Client: The target is a DsrE family protein from Limnobacter.

Target sequence: MNVIRVIFHVSDADKWPVALANVQNLLHAASDASSDVHLLANSGAVAFLNQASNQEQLQRMRNLTELGAQFLVCANSLKGHGISQDEVPEWMTIVPVGVLTLIDRQSQGFAYIKP

Starting minibinder: GRVYTVIKDLRYPPSERRALRREFDSIAAEAYDAAARVGLRVVGALLRKGDSDHDVVLRFREND

Folding the sequences together gives this model.
């Protein structure tokens, strides 16, 4: 069995560094195997999109997306932070209800990890 | 049936007891609404208070 299926959940902006390191390490560990590595950001985690100094984080996340990670963001959290969906990078997926997406991934056999 | 877990951070610190209670109640209400929409039952809503952890653990169960 070589398939790794994990959904990371980040709801606090302070957790981004450890969460992204975990995504990178998991993708590296699965380099010769199929993997489904997703990360859902909701609540305060989406606030990084409003930060003027977010370029390094955006580039890191884009690089991880190119390596196969899928970044998801909760639409309700974007609205709560005044972030237009047009401001979300195209390589991120907007989901309507984050909790339901987390449940759906677990029903598909994803491990749930909240750093 | 399977049980699914979702953890939600709390915004208010333990010293803000009334605001924290309201936040917990809101999270629980949202969990019940979400579960009802997809045919799940809420089987747990646990407030965790620790030095480094401050969150609500939600558990949902599939109907039989």
């Amino acid at each position: 069995m070589n398939v790794i299926r994990v959904i990371f959940h980040v709801s606090d902006a302070d957790k981004w560094p450890v969460a992204l390191a975990n995504v990178q390490n998991l993708l590296h560990a699965a380099s010769d195997a199929s993997s489904d590595v997703h990360l859902l950001a909701n609540s305060g985690a989406v606030a990084f999109l409003n930060q003027a100094s977010n370029q390094e984080q955006l580039q890191r996340m884009r690089n991880l997306t190119e390596l196969g990670a899928q970044f998801l963001v909760c639409a309700n959290s974007l609205k709560g932070h005044g972030i237009s969906q047009d401001e979300v990078p195209e390589w991120m997926t907007i989901v309507p209800v984050g909790v339901l997406t987390l449940i759906d991934r677990q029903s598909q056999g994803f491990a749930y990890i909240k750093p | 049936g399977r049980v699914y877990t979702v953890i939600k951070d709390l915004r208010y610190p333990p010293s803000e007891r009334r605001a924290l209670r309201r936040e917990f109640d809101s999270i629980a209400a949202e969990a019940y609404d979400a579960a009802a929409r997809v045919g799940l039952r809420v089987v747990g809503a646990l407030l965790r208070k620790g030095d480094s952890d401050h969150d609500v653990v939600l558990r949902f169960r599939e109907n039989d």

Consultant: All structures and binding outcomes here are computer predictions, not measurements.

Client: The first step is L20A, in the binder's first helix, where the leucine has no steady target contact. What happens?

Consultant: The calculation strongly disfavors it, and no reliable complex emerges. Contacts don't explain this, though the leucine may support the binder's own fold.

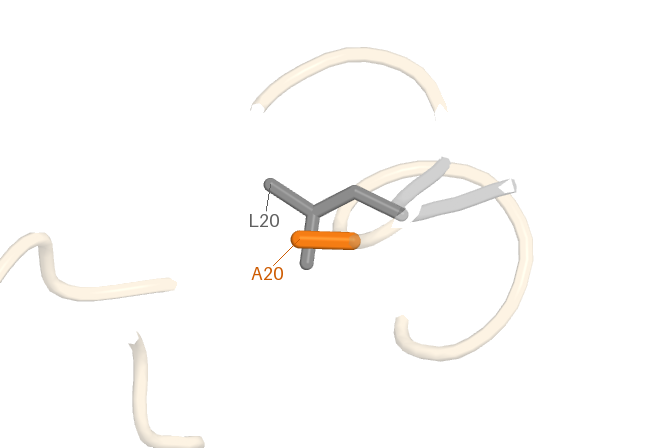
Close-up of L20A, with no target residue near enough to draw; throughout, old side chains are gray, new ones orange and target residues blue. These views use one predicted model apiece and draw its polar contacts as dashes; the text counts only contacts that most of the models share.

Client: What about Y4S? That first-strand tyrosine rests against the target's I103, Q106 and S107.

Consultant: Predicted affinity falls sharply, and the binder's placement becomes uncertain. Serine is probably too small to cover the helical surface under the ring.

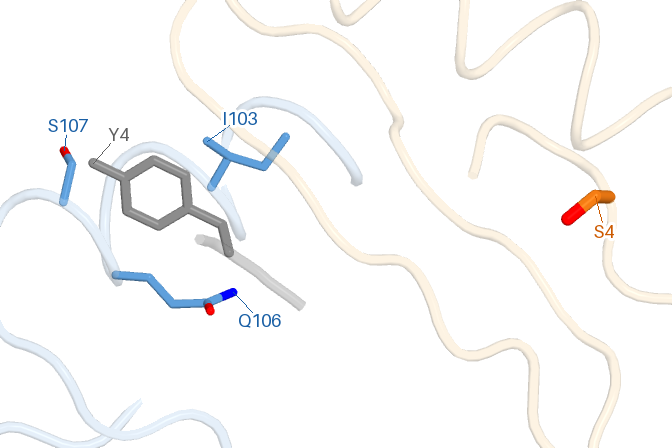
Y4S overlaid on the earlier pose, with target I103, Q106 and S107.

Client: Next is D9Q, in the same strand. The aspartate hydrogen-bonds to target S11 and forms a salt bridge with K114, though it sits near the like-charged D12.

Consultant: This is a far poorer predicted binder, with no dependable pose. Glutamine is longer and neutral, so losing the salt bridge may outweigh any relief from repulsion.

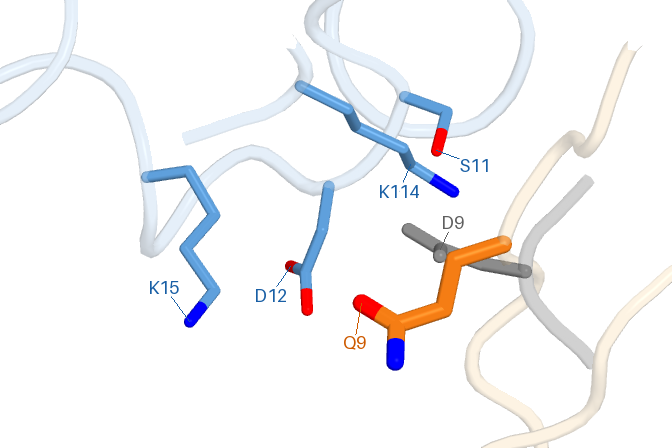
D9Q with target S11, D12, K15 and K114.

Client: And L40K with F60M? These residues, on the binder's second and third strands, both lie against target I103.

Consultant: The modelled interaction gets much weaker, leaving no trustworthy arrangement. A charge beside isoleucine or the loss of a rigid ring could each spoil a nonpolar patch.

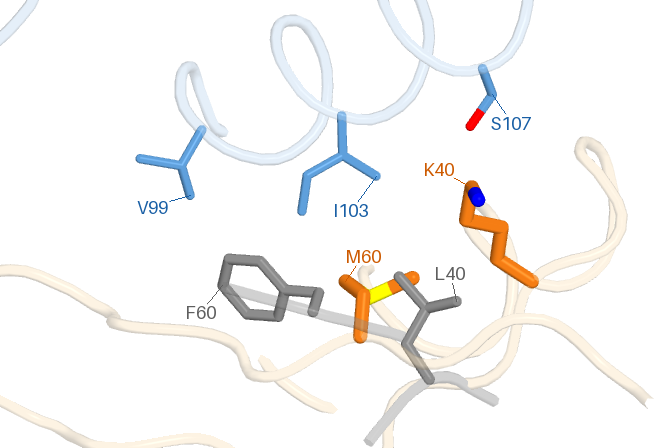
L40K and F60M with target V99, I103 and S107.

Client: How does D9N fare, at the aspartate that pairs with target S11 and K114?

Consultant: It is predicted to be very harmful, and the docking is unresolved. Asparagine keeps nearly the same shape, which suggests that the negative charge matters.

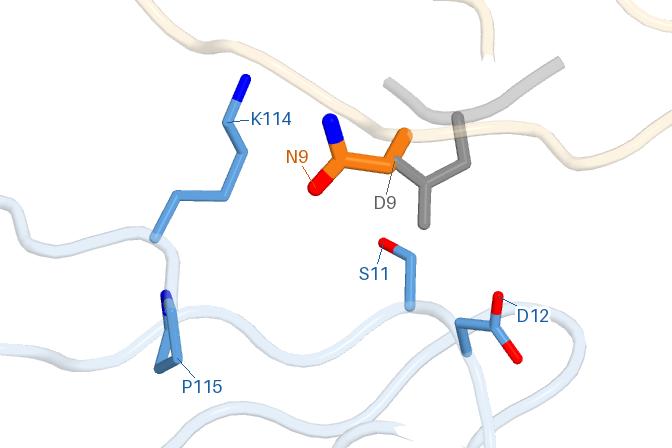
D9N with target S11, D12, K114 and P115.

Client: Now V38A and G44Q. The helix valine touches target L100, while the second-strand glycine has no consistent contact.

Consultant: The calculation favors the pair, which becomes the best design so far. A38 still meets L100, and Q44 has no steady partner. Binder D9 adds a backbone hydrogen bond to target S11 and contact with D12, while binder I7 stops packing against target Y112. The binder may settle differently, but neither mutation can be credited alone.

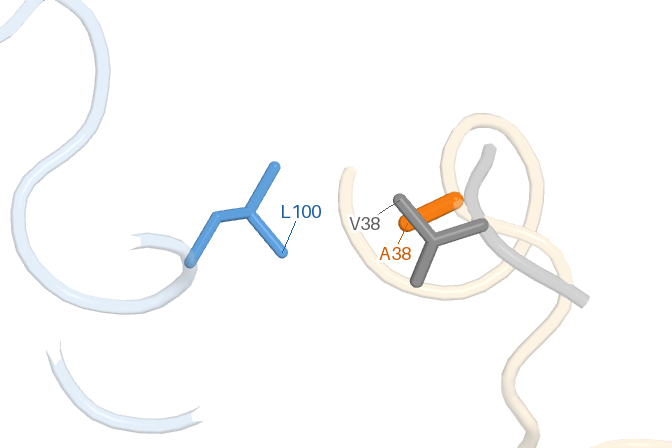
V38A with target L100.

Client: On that design, what do V6I and D9Y do? The first-strand valine contacts target V99 and L102, and the aspartate contacts S11, D12 and K114.

Consultant: Predicted affinity drops steeply, with no convincing pose. Losing the charge again could be enough, although isoleucine might also crowd the valine's site.

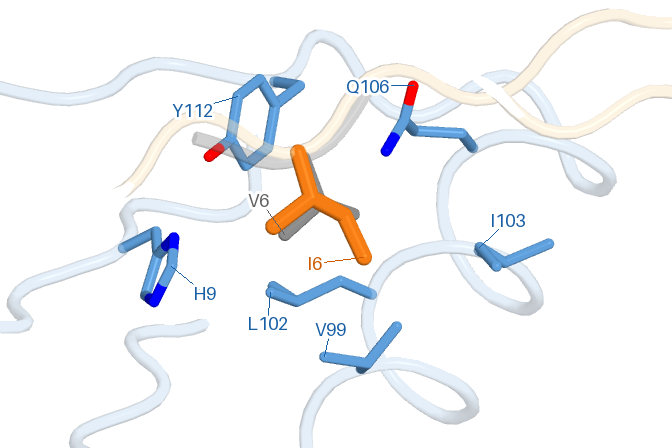
V6I overlaid on the earlier pose, with target V99, L102 and their neighbours.

Client: What about K8I? This first-strand lysine only grazes the target's S11, N42 and S43.

Consultant: The modelled interaction gets much stronger, making this the best design so far. Isoleucine brushes the same residues, plus target H9 and V99. Binder D9 gains packing against target S11, binder R11 meets target D12, and binder E30 hydrogen-bonds to target N76, while binder Y4 and V6 lose contact with I103 and V99, respectively. Isoleucine suits strands and needs no water around it, so it may steady this stretch where a charge fits poorly.

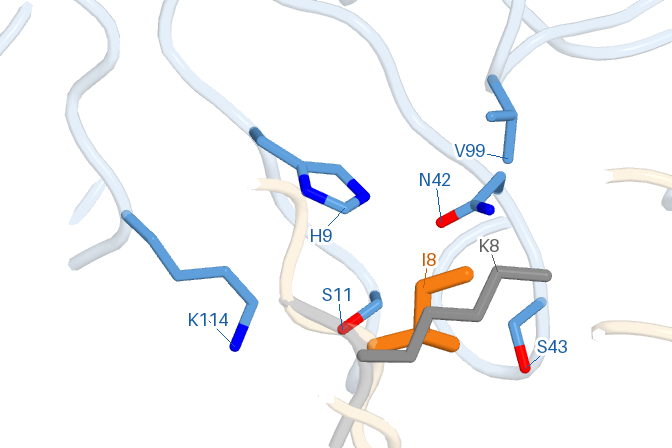
K8I with target H9, S11, N42, S43, V99 and K114.

Client: Then comes L58H, where the third-strand leucine leans on target V99.

Consultant: It is heavily disfavored by the calculation, which cannot place the binder with confidence. A polar ring is probably a poor partner for valine.

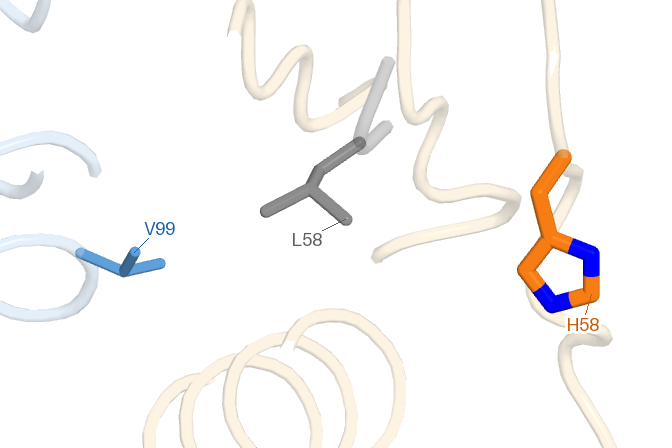
L58H overlaid on the earlier pose, with target V99.

Client: And A35V with L58F? The helix alanine hardly reaches target I103, and the leucine contacts V99.

Consultant: Together they give a much poorer predicted binder. V35 meets target L100, but F58 has no steady contact. Binder Y4 and V6 regain their lost contacts, yet binder R37 leaves L100 and binder D53 approaches the like-charged target D12. The added bulk may shift the binder.

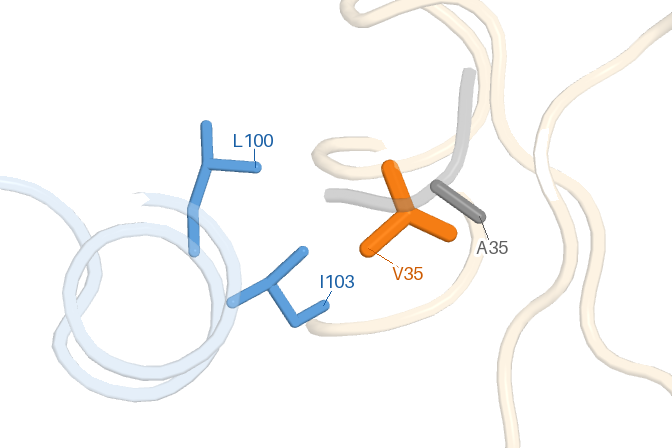
A35V with target L100 and I103.

Client: Next are D9W and R37S. The aspartate bonds to target S11 and K114, and the helix arginine lies against L100.

Consultant: Predicted affinity falls a long way. W9 keeps the backbone bond to S11 and touches target K15, but the side-chain hydrogen bond and salt bridge are gone. S37 still meets L100. Given the earlier replacements, I suspect position 9, though serine may contribute.

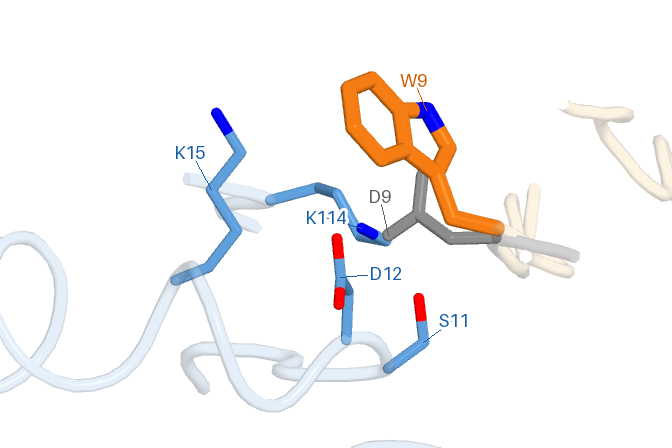
D9W with target S11, D12, K15 and K114.

Client: What of Y4F with R37L? The tyrosine now touches target Q106 and S107, and the arginine L100.

Consultant: The pair is predicted to be helpful and is carried forward as the best design so far. Both new residues keep those partners, and binder R2 gains a hydrogen bond to the backbone of target S107. The tyrosine hydroxyl seems dispensable, and leucine plausibly suits the nonpolar L100, but their contributions can't be separated.

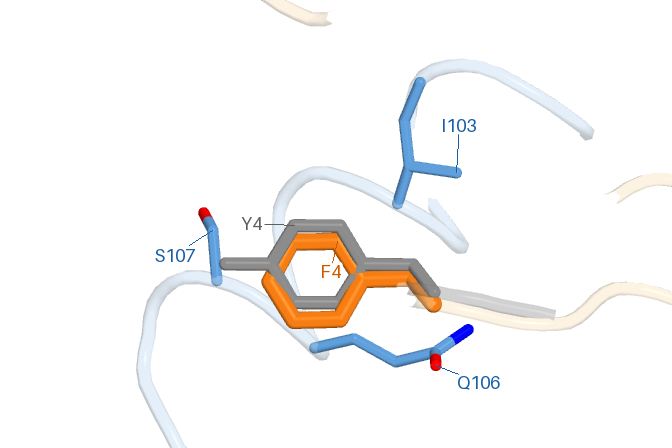
Y4F with target I103, Q106 and S107.

Client: How about A34W and A38W? In the binder's helix, A34 contacts target V99 and L100, and A38 now contacts I103.

Consultant: The modelled interaction weakens greatly. W34 adds target V97, and W38 switches to L100. Despite some new strand contacts, binder E30 loses target N76 and V97, and binder L37 loses L100. Two large rings probably push the helix out of place.

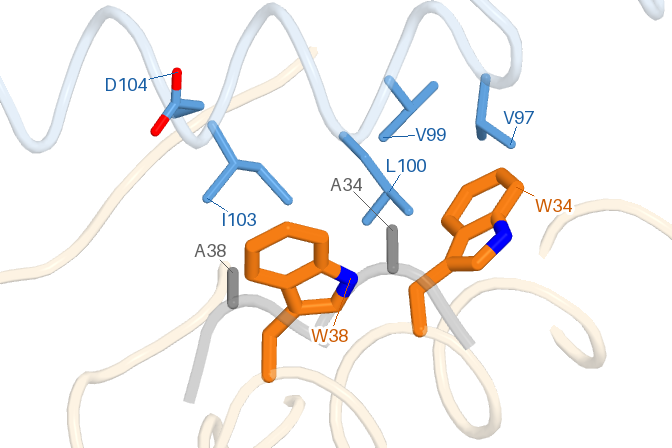
A34W and A38W with target V97, V99, L100, I103 and D104.

Client: And F4L with V6I? The phenylalanine covers target Q106 and S107, and the valine touches L102.

Consultant: The calculation strongly disfavors them and finds no reliable pose. Position 4 may need a flat ring, or position 6 may lack room. Since V6I never appears alone, either could be responsible.

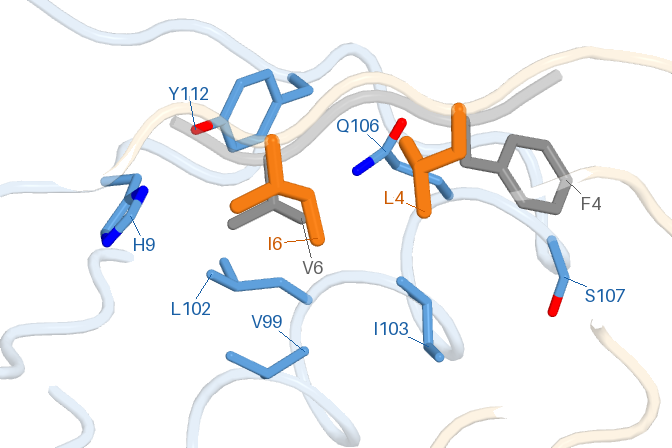
F4L and V6I overlaid on the earlier pose, with target L102, Q106, S107 and their neighbours.

Client: What happens with V6A and L58F, whose original residues contact target L102 and V99, respectively?

Consultant: Predicted affinity falls, though less drastically. A6 only skims target V99, L102 and Y112, and F58 again lacks a steady partner. Binder I7 regains packing against Y112, but binder R11 loses salt bridges to target D12 and D14. Both mutations appear to loosen the nonpolar fit.

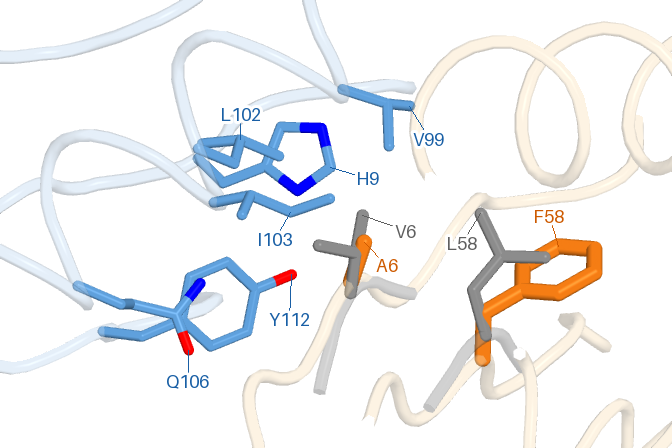
V6A and L58F with target V99, L102, Y112 and their neighbours.

Client: And I8M with A31S? The isoleucine lightly touches target H9, S11, N42, S43 and V99, and the helix alanine just reaches V99.

Consultant: This is a far poorer predicted binder, with no clear placement. Flexible methionine may brace the strand less well, or serine may bring unwelcome polarity beside V99.

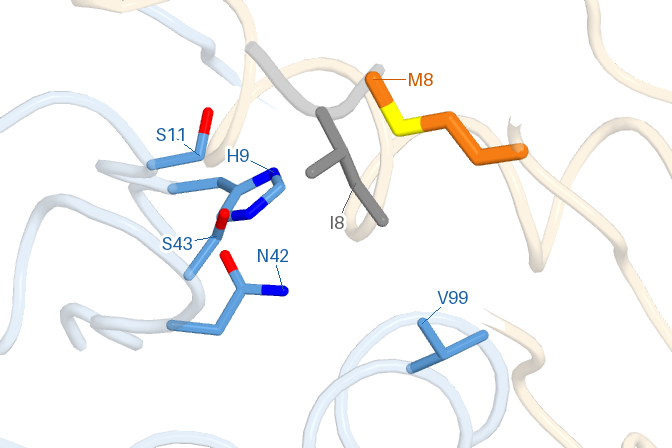
I8M overlaid on the earlier pose, with target H9, S11, N42, S43 and V99.

Client: Which design is best overall?

Consultant: The one carrying Y4F, K8I, R37L, V38A and G44Q. It is a far better predicted binder than the start, with a confidently modelled interface.

Its sequence: GRVFTVIIDLRYPPSERRALRREFDSIAAEAYDAAALAGLRVVQALLRKGDSDHDVVLRFREND

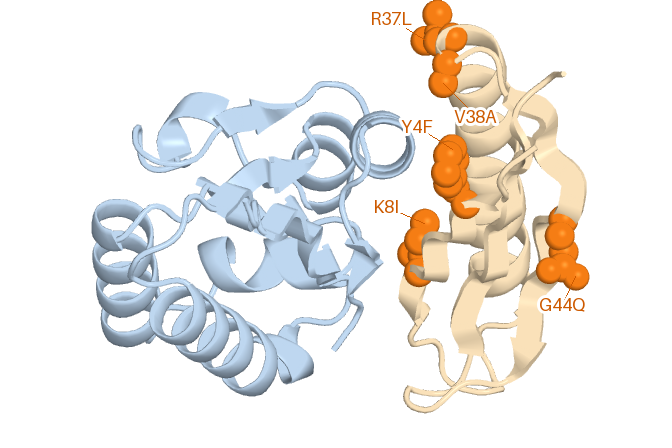
The final complex, with the target pale blue, the binder pale orange and side chains that differ from the start as orange spheres.

Client: So what does this target want from a binder?

Consultant: The predictions favor a strand anchored by backbone hydrogen bonds, from binder T5 to target Q106, I7 to H9 and Y112, and D9 to S11. Along it, they favor an aromatic ring at position 4, valine at 6, isoleucine at 8 and aspartate at 9, facing target K114.

The target's nonpolar V99, L100 and I103 are covered by binder A34, L37, A38, L40, L58 and F60. Around them, binder R11 pairs with target D12 and D14, and binder E30 with N76.

The calculation disfavors neutralizing position 9, putting serine at 4 or histidine at 58, and trimming L20, even though it lies outside the interface. Bulky residues at 34 and 38, or lysine at 40, also look risky, although that evidence comes only from paired mutations.